Mutating a minibinder against a DUF2268 protein

The target is a DUF2268 domain-containing protein from unclassified Candidatus Saccharibacteria, and the sequence used may be just one domain of it. The binder is a 63-residue minibinder.

Target: MIISENGAGGYTFTADFFRIIINDKKATDNLISHELCHAARWGGNDEWIKSLFDCLIFEGLACVLEAEFEKDKSEKSLFIKTILECTDDENKKILDLLQDKLYSNKYNYDEIFFNGNDKLPRWAGYSVGYYLVKKYLEKTNKKIEDAVADKYADFKAIVL

Starting binder: MKILAYLEKDNEDEEGKVPILIVFKAVGKLFAAYVYPEDDKLVIDAKRVTKEEAERAVKEFER

Computed backbone of the complex, before any changes:
């Protein structure tokens, strides 16, 4: 799963041991926590990402953890600041723009998650993913640590 | 996943990136993860641990 443009790879010997390699030795604590969230989810959920919705949830889970990791820091990353500053109304607008693609495996990943376009802000997929996961946690009264391995269908049933 | 400890060495290695120990809980299991640079990459090695092993790892890391 890729957080930076060079990507990160996970490798698991057993359910009790895994290795992640990040192709950027200057990776921040935020990137480390983000990748640990993905590895932790994989250890408890082996579902393939089959749609844009799945990808939004997958990345949104890591963003919620990353934001929680930063809550005690004096300075937040630009990435987390951007996600936190995206309002509910802005996220609803982004979700509406993505509506026709939610259940498709054919979508412009780079545009949605990284570059934006004339209608989507930078990191839009992460912002919407964060928004959807927070909505799920609120409606289920779960903490992130209890939801990290939940099924994509569980998220869909509650947040859409 | 819940991060229970996040420890960095206080030494100043030549590249400005120091070893990190992270103790975290995920899917009902406790893990200790060591983060360290290797060449131009960052490596995270995580192993399932008991509570006693995690406490020992923290103490040894802080020495």
């Amino acid at each position: 799963m890729i957080i930076s443009e060079n990507g990160a790879g996970g490798y698991t010997f057993t359910a009790d041991f895994f290795r992640i390699i990040i192709n950027d030795k200057k990776a921040t604590d935020n990137l480390i926590s983000h990748e640990l969230c993905h590895a932790a989810r994989w250890g408890g959920n082996d579902e393939w990402i089959k749609s844009l919705f799945d990808c939004l949830i997958f990345e949104g889970l890591a963003c919620v953890l990353e934001a929680e990791f930063e809550k005690d820091k004096s300075e937040k990353s630009l990435f987390i600041k951007t996600i936190l500053e995206c309002t509910d109304d802005e996220n609803k607008k982004i979700l509406d723009l993505l509506q026709d693609k939610l259940y498709s495996n054919k979508y412009n990943y780079d545009e949605i998650f990284f570059n934006g376009n004339d209608k989507l802000p930078r990191w839009a997929g992460y912002s919407v993913g964060y928004y959807l996961v927070k909505k799920y946690l609120e409606k289920t009264n779960k903490k992130i640590e209890d939801a990290v391995a939940d099924k994509y269908a569980d998220f869909k049933a509650i947040v859409l | 996943m819940k991060i229970l400890a996040y420890l960095e060495k206080d030494n100043e290695d030549e590249e400005g990136k120091v070893p990190i120990l992270i103790v975290f809980k995920a899917v009902g299991k406790l893990f200790a993860a060591y983060v360290y640079p290797e060449d131009d990459k960052l490596v995270i090695d995580a192993k399932r641990v008991t509570k006693e092993e995690a406490e020992r790892a923290v103490k040894e890391f802080e020495r």

The site combines an exposed strand running from target Phe17 to Ile22, a loop carrying Lys25 and Lys26, and a helix presenting Asp29, Ile32, Leu36 and Ala40, with Phe69 nearby. The binder's fourth strand pairs with the target strand through backbone hydrogen bonds, while side chains from its sheet face the helix.

Nothing here is measured: structures and outcomes alike are predictions. Each design is made from, and compared with, the reference, meaning the best design so far.

1. Carrying p.Ala46Leu, the modelled complex appears far less stable than the starting one. Binder Ala46 sits in the fourth strand, touching target Phe18 and hydrogen bonding to its backbone. With leucine, the binder cannot be placed reliably, so there are no new contacts to read. A branched side chain may simply not fit where the strands meet. Alanine stays.

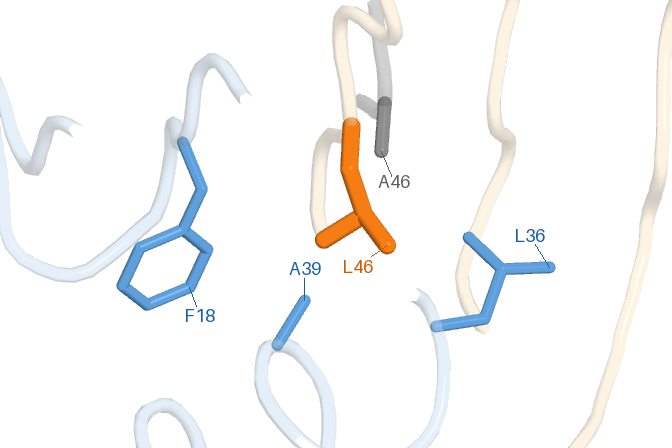
p.Ala46Leu near target Phe18, Leu36 and Ala39, with the old side chain gray, the new one orange and target residues blue. These views use one predicted model apiece and draw its polar contacts as dashes; some don't hold up in repeat predictions, and the text doesn't count them.

2. Following p.Glu8Lys/p.Lys17Val/p.Phe31Trp, predicted binding is enhanced. In the binder's first strand, Glu8 lies close to the equally negative target Asp29, and lysine turns that repulsion into a salt bridge. Loop residue 17 trades a hydrogen bond to the backbone of target Ala27 for contact with Lys25. In the third strand, the broader Trp31 ring adds target Phe17 to Asp16 and Phe18. Any of these could contribute, and all are carried into the new reference.

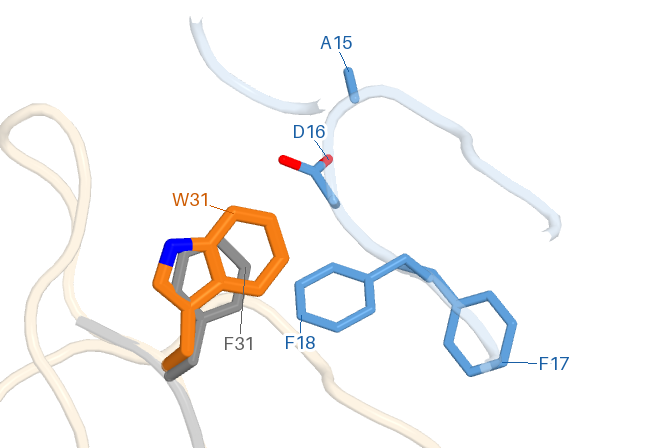
p.Phe31Trp with target Ala15, Asp16, Phe17 and Phe18.

3. In the computational screen, p.Val27Asn is predicted to strengthen binding. Valine in this binder loop rests against target Gly44, whereas asparagine hydrogen bonds to the backbone of target Ala40. A short amide plausibly suits the end of a helix, where carbonyls are left without partners. This becomes the reference.

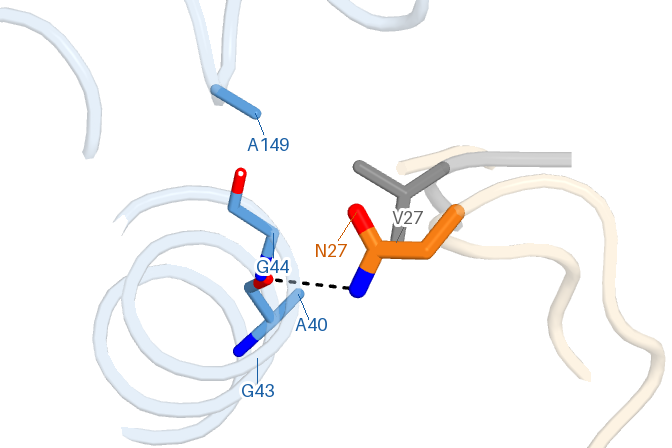
p.Val27Asn with target Ala40, Gly43, Gly44 and Ala149.

4. The p.Ala46Met variant is assessed next, and its predicted binding is much weaker than the reference's. Methionine keeps alanine's interactions with target Phe18 and reaches Ala39 and Ala40, while binder Ala33 meets target Leu36. However, binder Met1 loses target Cys37 and Ala40, and binder Lys8 no longer lies snugly against target Asp29. The extra bulk seems to displace neighbors, so the mutation is dropped.

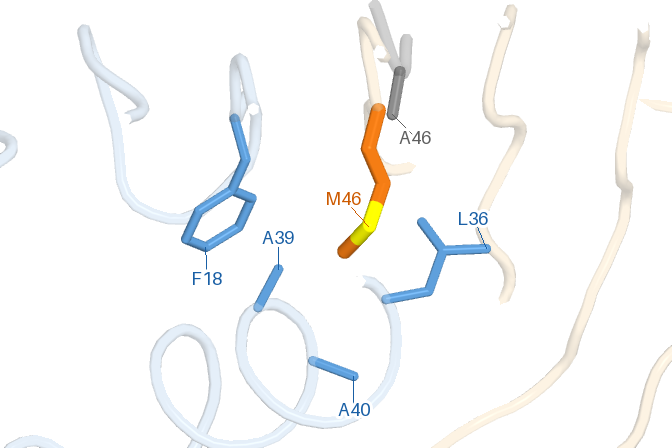
p.Ala46Met with target Phe18, Leu36, Ala39 and Ala40.

5. In simulations of the complex, the p.Ile44Tyr variant is predicted to bind far less favorably than the reference. Binder Ile44, in the fourth strand, pairs with target Ile20 and touches its side chain. Tyrosine preserves this, reaches target Ile22 and Ile32, and hydrogen bonds to the Ile32 backbone, while binder Val35 loses Ile32. Despite the added contacts, the ring probably crowds the space between target strand and helix. Isoleucine stays.

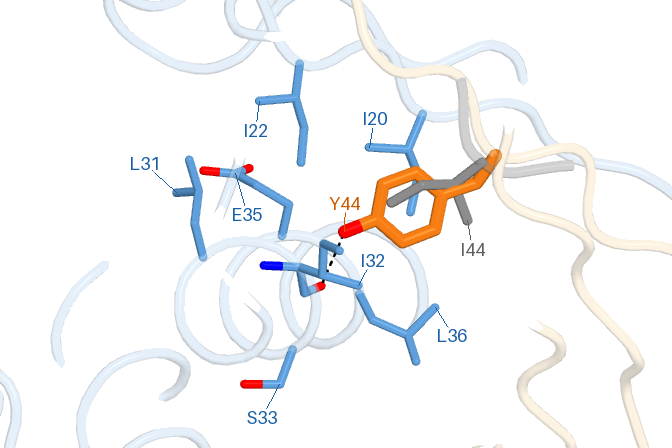
p.Ile44Tyr with target Ile20, Ile22, Ile32 and Leu36.

6. With p.Ile44Phe, the modelled complex appears less stable than the reference. The backbone pairing survives, but the ring leaves the target Ile20 side chain for Glu35, Leu36 and Ala39. The binder's first strand gains some contacts and loses others, including Lys2 against target Glu145. Even without a hydroxyl, an aromatic ring seems too large here, and it is not kept.

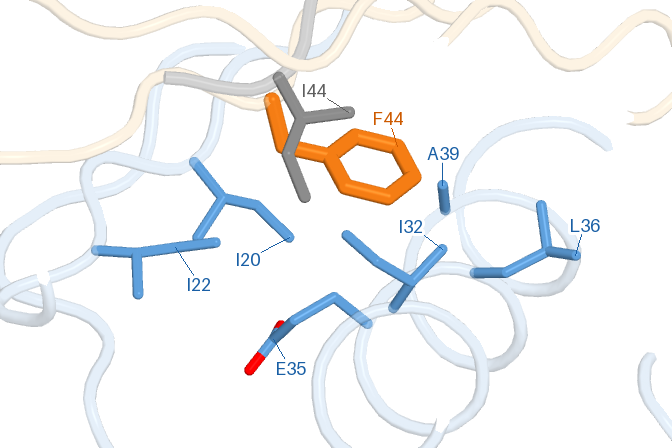
p.Ile44Phe with target Ile20, Glu35, Leu36 and Ala39.

7. After p.Ile20Arg, predicted binding improves. The binder's Ile20, in its second strand, only grazes target Asp29 and Ile32. Arginine forms a salt bridge with Asp29, hydrogen bonds to the backbone of target Ala27 and lies against Ile32, which binder Val35 gives up. Binder Glu12 and Glu15 also gain salt bridges to target Lys26 and Lys25, respectively. A long, positive side chain appears well matched to this partly greasy, partly acidic patch. This is the new reference.

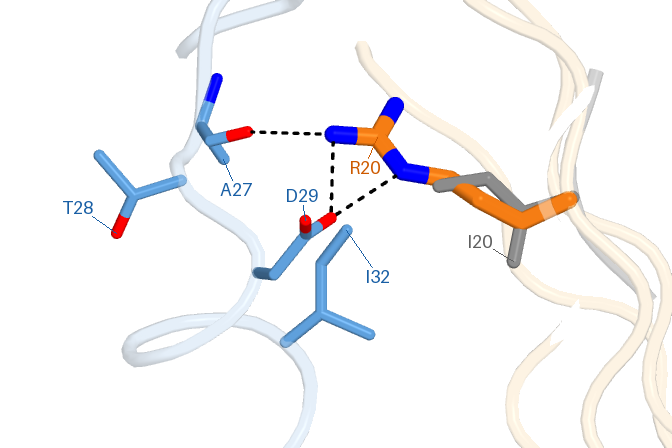
p.Ile20Arg with target Ala27, Thr28, Asp29 and Ile32.

8. The mutation p.Tyr6Phe is predicted to leave binding essentially unchanged. Binder Tyr6, in the first strand, contacts target Asp29 and Phe69 and hydrogen bonds to Asp29. Phenylalanine gives up that bond, keeps both contacts and adds target Ile32. The hydroxyl looks dispensable, but with no clear gain the reference keeps tyrosine.

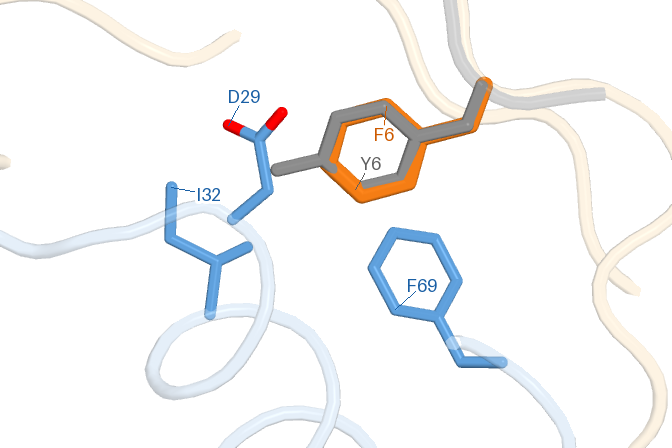
p.Tyr6Phe with target Asp29, Ile32 and Phe69.

9. For p.Tyr6Phe/p.Asn27Gly/p.Trp31Phe, predicted binding is weaker than the reference's. Binder Phe6 behaves as before, Gly27 cannot make asparagine's hydrogen bond to target Ala40, and Phe31 falls short of target Phe17. Since Phe6 alone is neutral, the cost probably comes from position 27, position 31 or both. None is adopted.

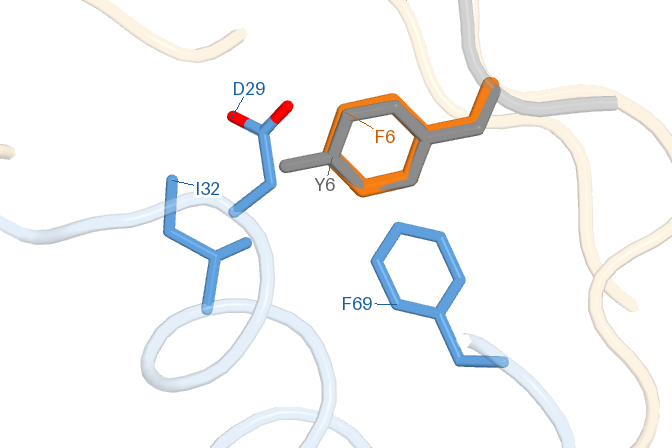
p.Tyr6Phe, one of this design's mutations, with target Asp29, Ile32 and Phe69.

10. The p.Asn27Lys variant is computed to bind much less favorably than the reference. Lysine touches target Gly44, as valine did, but loses the hydrogen bond to Ala40. Nearby, binder Lys29 loses its bond to the backbone of target Ala15. A long, charged side chain seems unable to stand in for the compact amide, so asparagine stays.

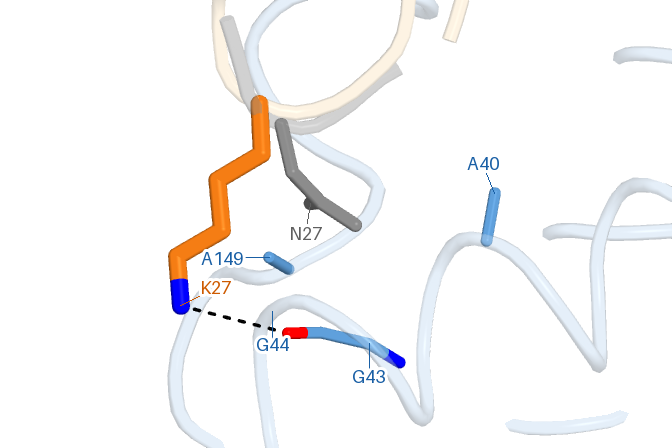
p.Asn27Lys with target Ala40, Gly43, Gly44 and Ala149.

11. Carrying p.Tyr6Phe/p.Ala26Pro/p.Ile44Val, the complex is predicted to be far less stable. Binder Phe6 again lacks the hydrogen bond to target Asp29, and the shorter Val44 loses target Ile32, which isoleucine reaches in the current reference. Pro26 presses on target Ala40, which alanine only brushes. Proline lacks a backbone NH and could distort the binder's second strand, though this design cannot single it out. The set is discarded.

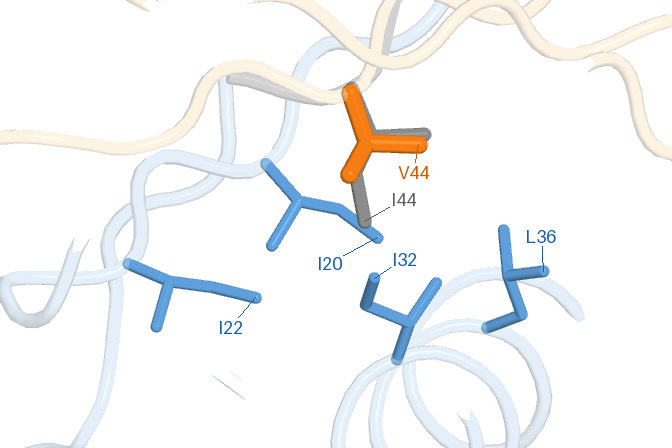
p.Ile44Val with target Ile20, Ile22, Ile32 and Leu36.

12. Following p.Asp45Glu, predicted binding is about the same. Either acid at this fourth-strand position touches target Phe17 and forms a salt bridge with Arg19, suggesting that charge matters more than length. Binder Tyr36 loses its hydrogen bond to Arg19 at no evident net cost. The reference keeps aspartate.

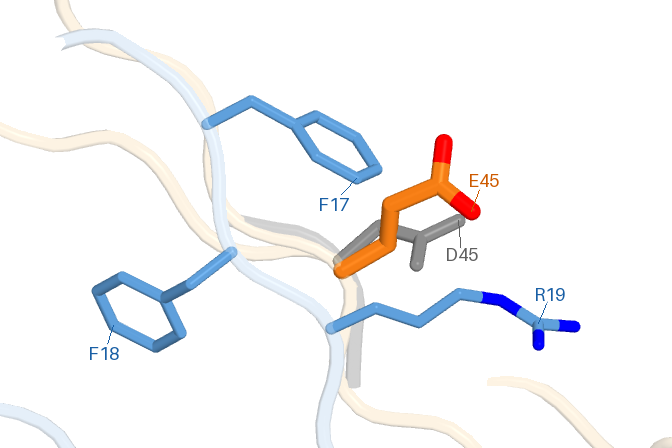
p.Asp45Glu with target Phe17, Phe18 and Arg19.

13. On its own, p.Ile44Val is predicted to make little difference to binding. Valine loses target Ile32 but keeps the backbone pairing and side-chain contact with target Ile20, and like isoleucine it is well suited to a strand. With Phe6 and Val44 each neutral alone, suspicion for design 11 falls on Pro26 or on the combination. The reference is unchanged.

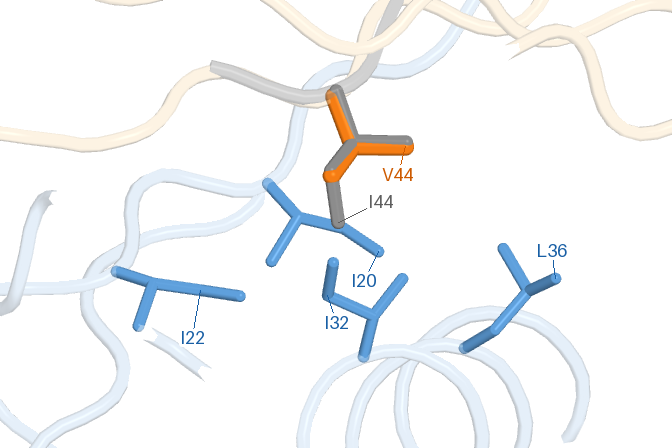
p.Ile44Val as a single mutation, with target Ile20, Ile22, Ile32 and Leu36.

14. The computed binding of p.Glu38Ser is on par with the reference's. Binder Glu38, in the third strand, hardly reaches target Arg19, and serine makes no lasting contact with the target. An opposite charge this peripheral apparently adds little. Glutamate is retained.

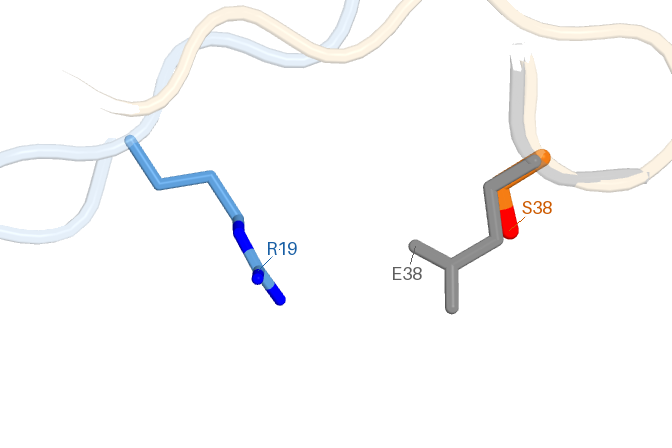
p.Glu38Ser with target Arg19.

15. In simulations, the p.Lys29Ile/p.Leu42Met/p.Ala46Ser variant is predicted to bind less favorably than the reference. Binder Ile29, in the third strand, cannot make lysine's hydrogen bond to the backbone of target Ala15. In the fourth strand, Met42 adds target Ile22 and Ala27 to leucine's side-chain contacts, and Ser46 keeps alanine's interactions with Phe18. Binder Arg20 loses its bond to Ala27, perhaps crowded by methionine, and binder Glu15 loses its salt bridge to target Lys25. The effects cannot be separated, and none of the mutations is kept.

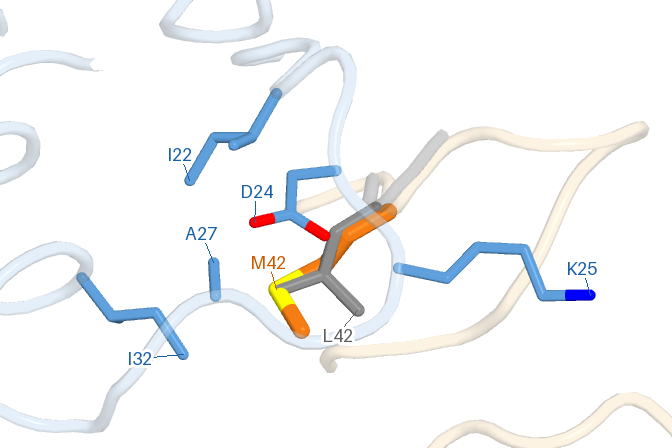
p.Leu42Met with target Ile22, Lys25, Ala27 and Ile32.

16. With p.Tyr6Lys, the modelled complex appears much less stable than the reference. Lysine still touches target Phe69 but, despite its charge, loses tyrosine's contact and hydrogen bond with Asp29. Binder Lys8 also sits less closely against Asp29, and binder Glu12 loses target Lys26. Since phenylalanine is tolerated, the missing ring is a likely cause, possibly compounded by another positive charge near binder Lys8 and Arg20. Tyrosine stays.

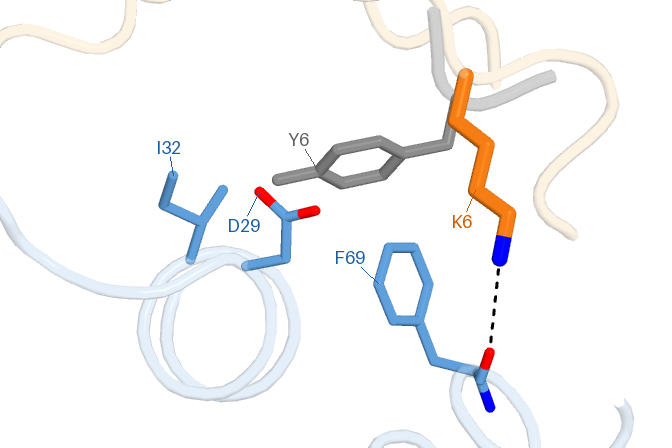
p.Tyr6Lys with target Asp29, Ile32 and Phe69.

17. Following p.Tyr6Leu/p.Glu12Gly/p.Tyr36Glu, predicted binding is reduced. Binder Leu6 touches target Asp29 and Phe69 without the hydrogen bond. In the binder loop, Gly12 gives up the salt bridge to target Lys26, and nearby Glu15 loses its bonds to Lys25. Third-strand Glu36 fails to replace tyrosine's hydrogen bond to target Arg19, despite the favorable charge. The decline cannot be assigned to one mutation, and the reference stands.

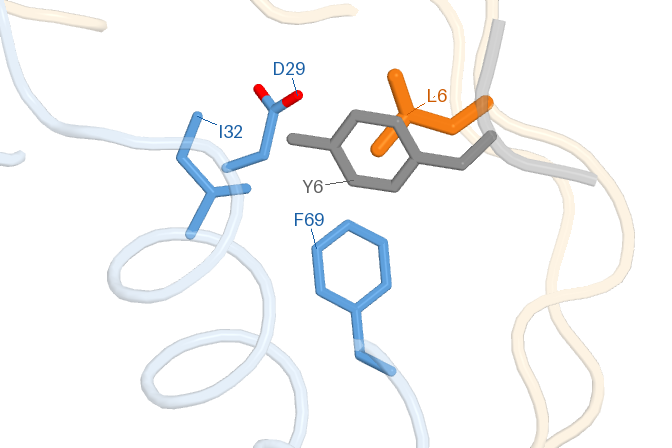
p.Tyr6Leu with target Asp29, Ile32 and Phe69.

18. In the screen, p.Tyr36Asp/p.Leu42Arg/p.Ile44Glu is predicted to weaken binding greatly. No dependable arrangement of the complex emerges, so only the old contacts offer clues. Binder Tyr36 bonds to target Arg19, Leu42 touches target Lys25 and Ile32, and Ile44 touches target Ile20 and Ile32. Burying charges in that largely hydrophobic seam is probably costly, though no mutation is isolated. The design is set aside.

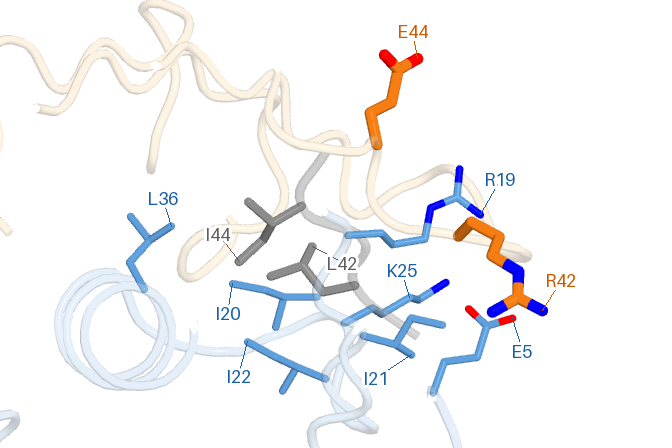
p.Leu42Arg/p.Ile44Glu overlaid on the reference pose, with target Arg19, Ile20, Ile22, Lys25 and Leu36.

The best overall is design 7, which carries p.Glu8Lys/p.Lys17Val/p.Ile20Arg/p.Val27Asn/p.Phe31Trp. It is predicted to bind far better than the starting design, with a confidently modelled interface.

Final binder: MKILAYLKKDNEDEEGVVPRLIVFKANGKLWAAYVYPEDDKLVIDAKRVTKEEAERAVKEFER

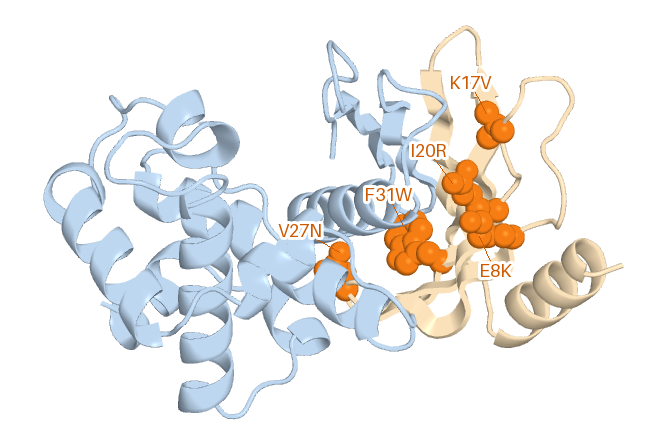
The final complex, with the target pale blue, the binder pale orange and side chains that differ from the start as orange spheres.

The predictions favor a binder that pairs its backbone with the target strand through positions 42, 44, 46 and 48. Along that seam they favor alanine at 46, isoleucine or valine at 44, and either acid at 45 facing target Arg19. Binder Met1, Ile22 and Phe24 provide hydrophobic cover for target Leu36 throughout the reference designs, although alternatives are untested.

Around target Asp29, the models prefer arginine at binder position 20 and an aromatic ring at 6, which also reaches target Phe69. A short amide at 27 suits the backbone of target Ala40. Lys8 and Trp31 make plausible contributions, but their support comes only from combined mutations.

The predictions argue against bulk at binder position 46, aromatic rings at 44, and lysine at 6 or 27. More tentatively, they disfavor proline at 26 and charges at 42 and 44. On this target, extra contacts do not appear to compensate for crowding where the strands meet.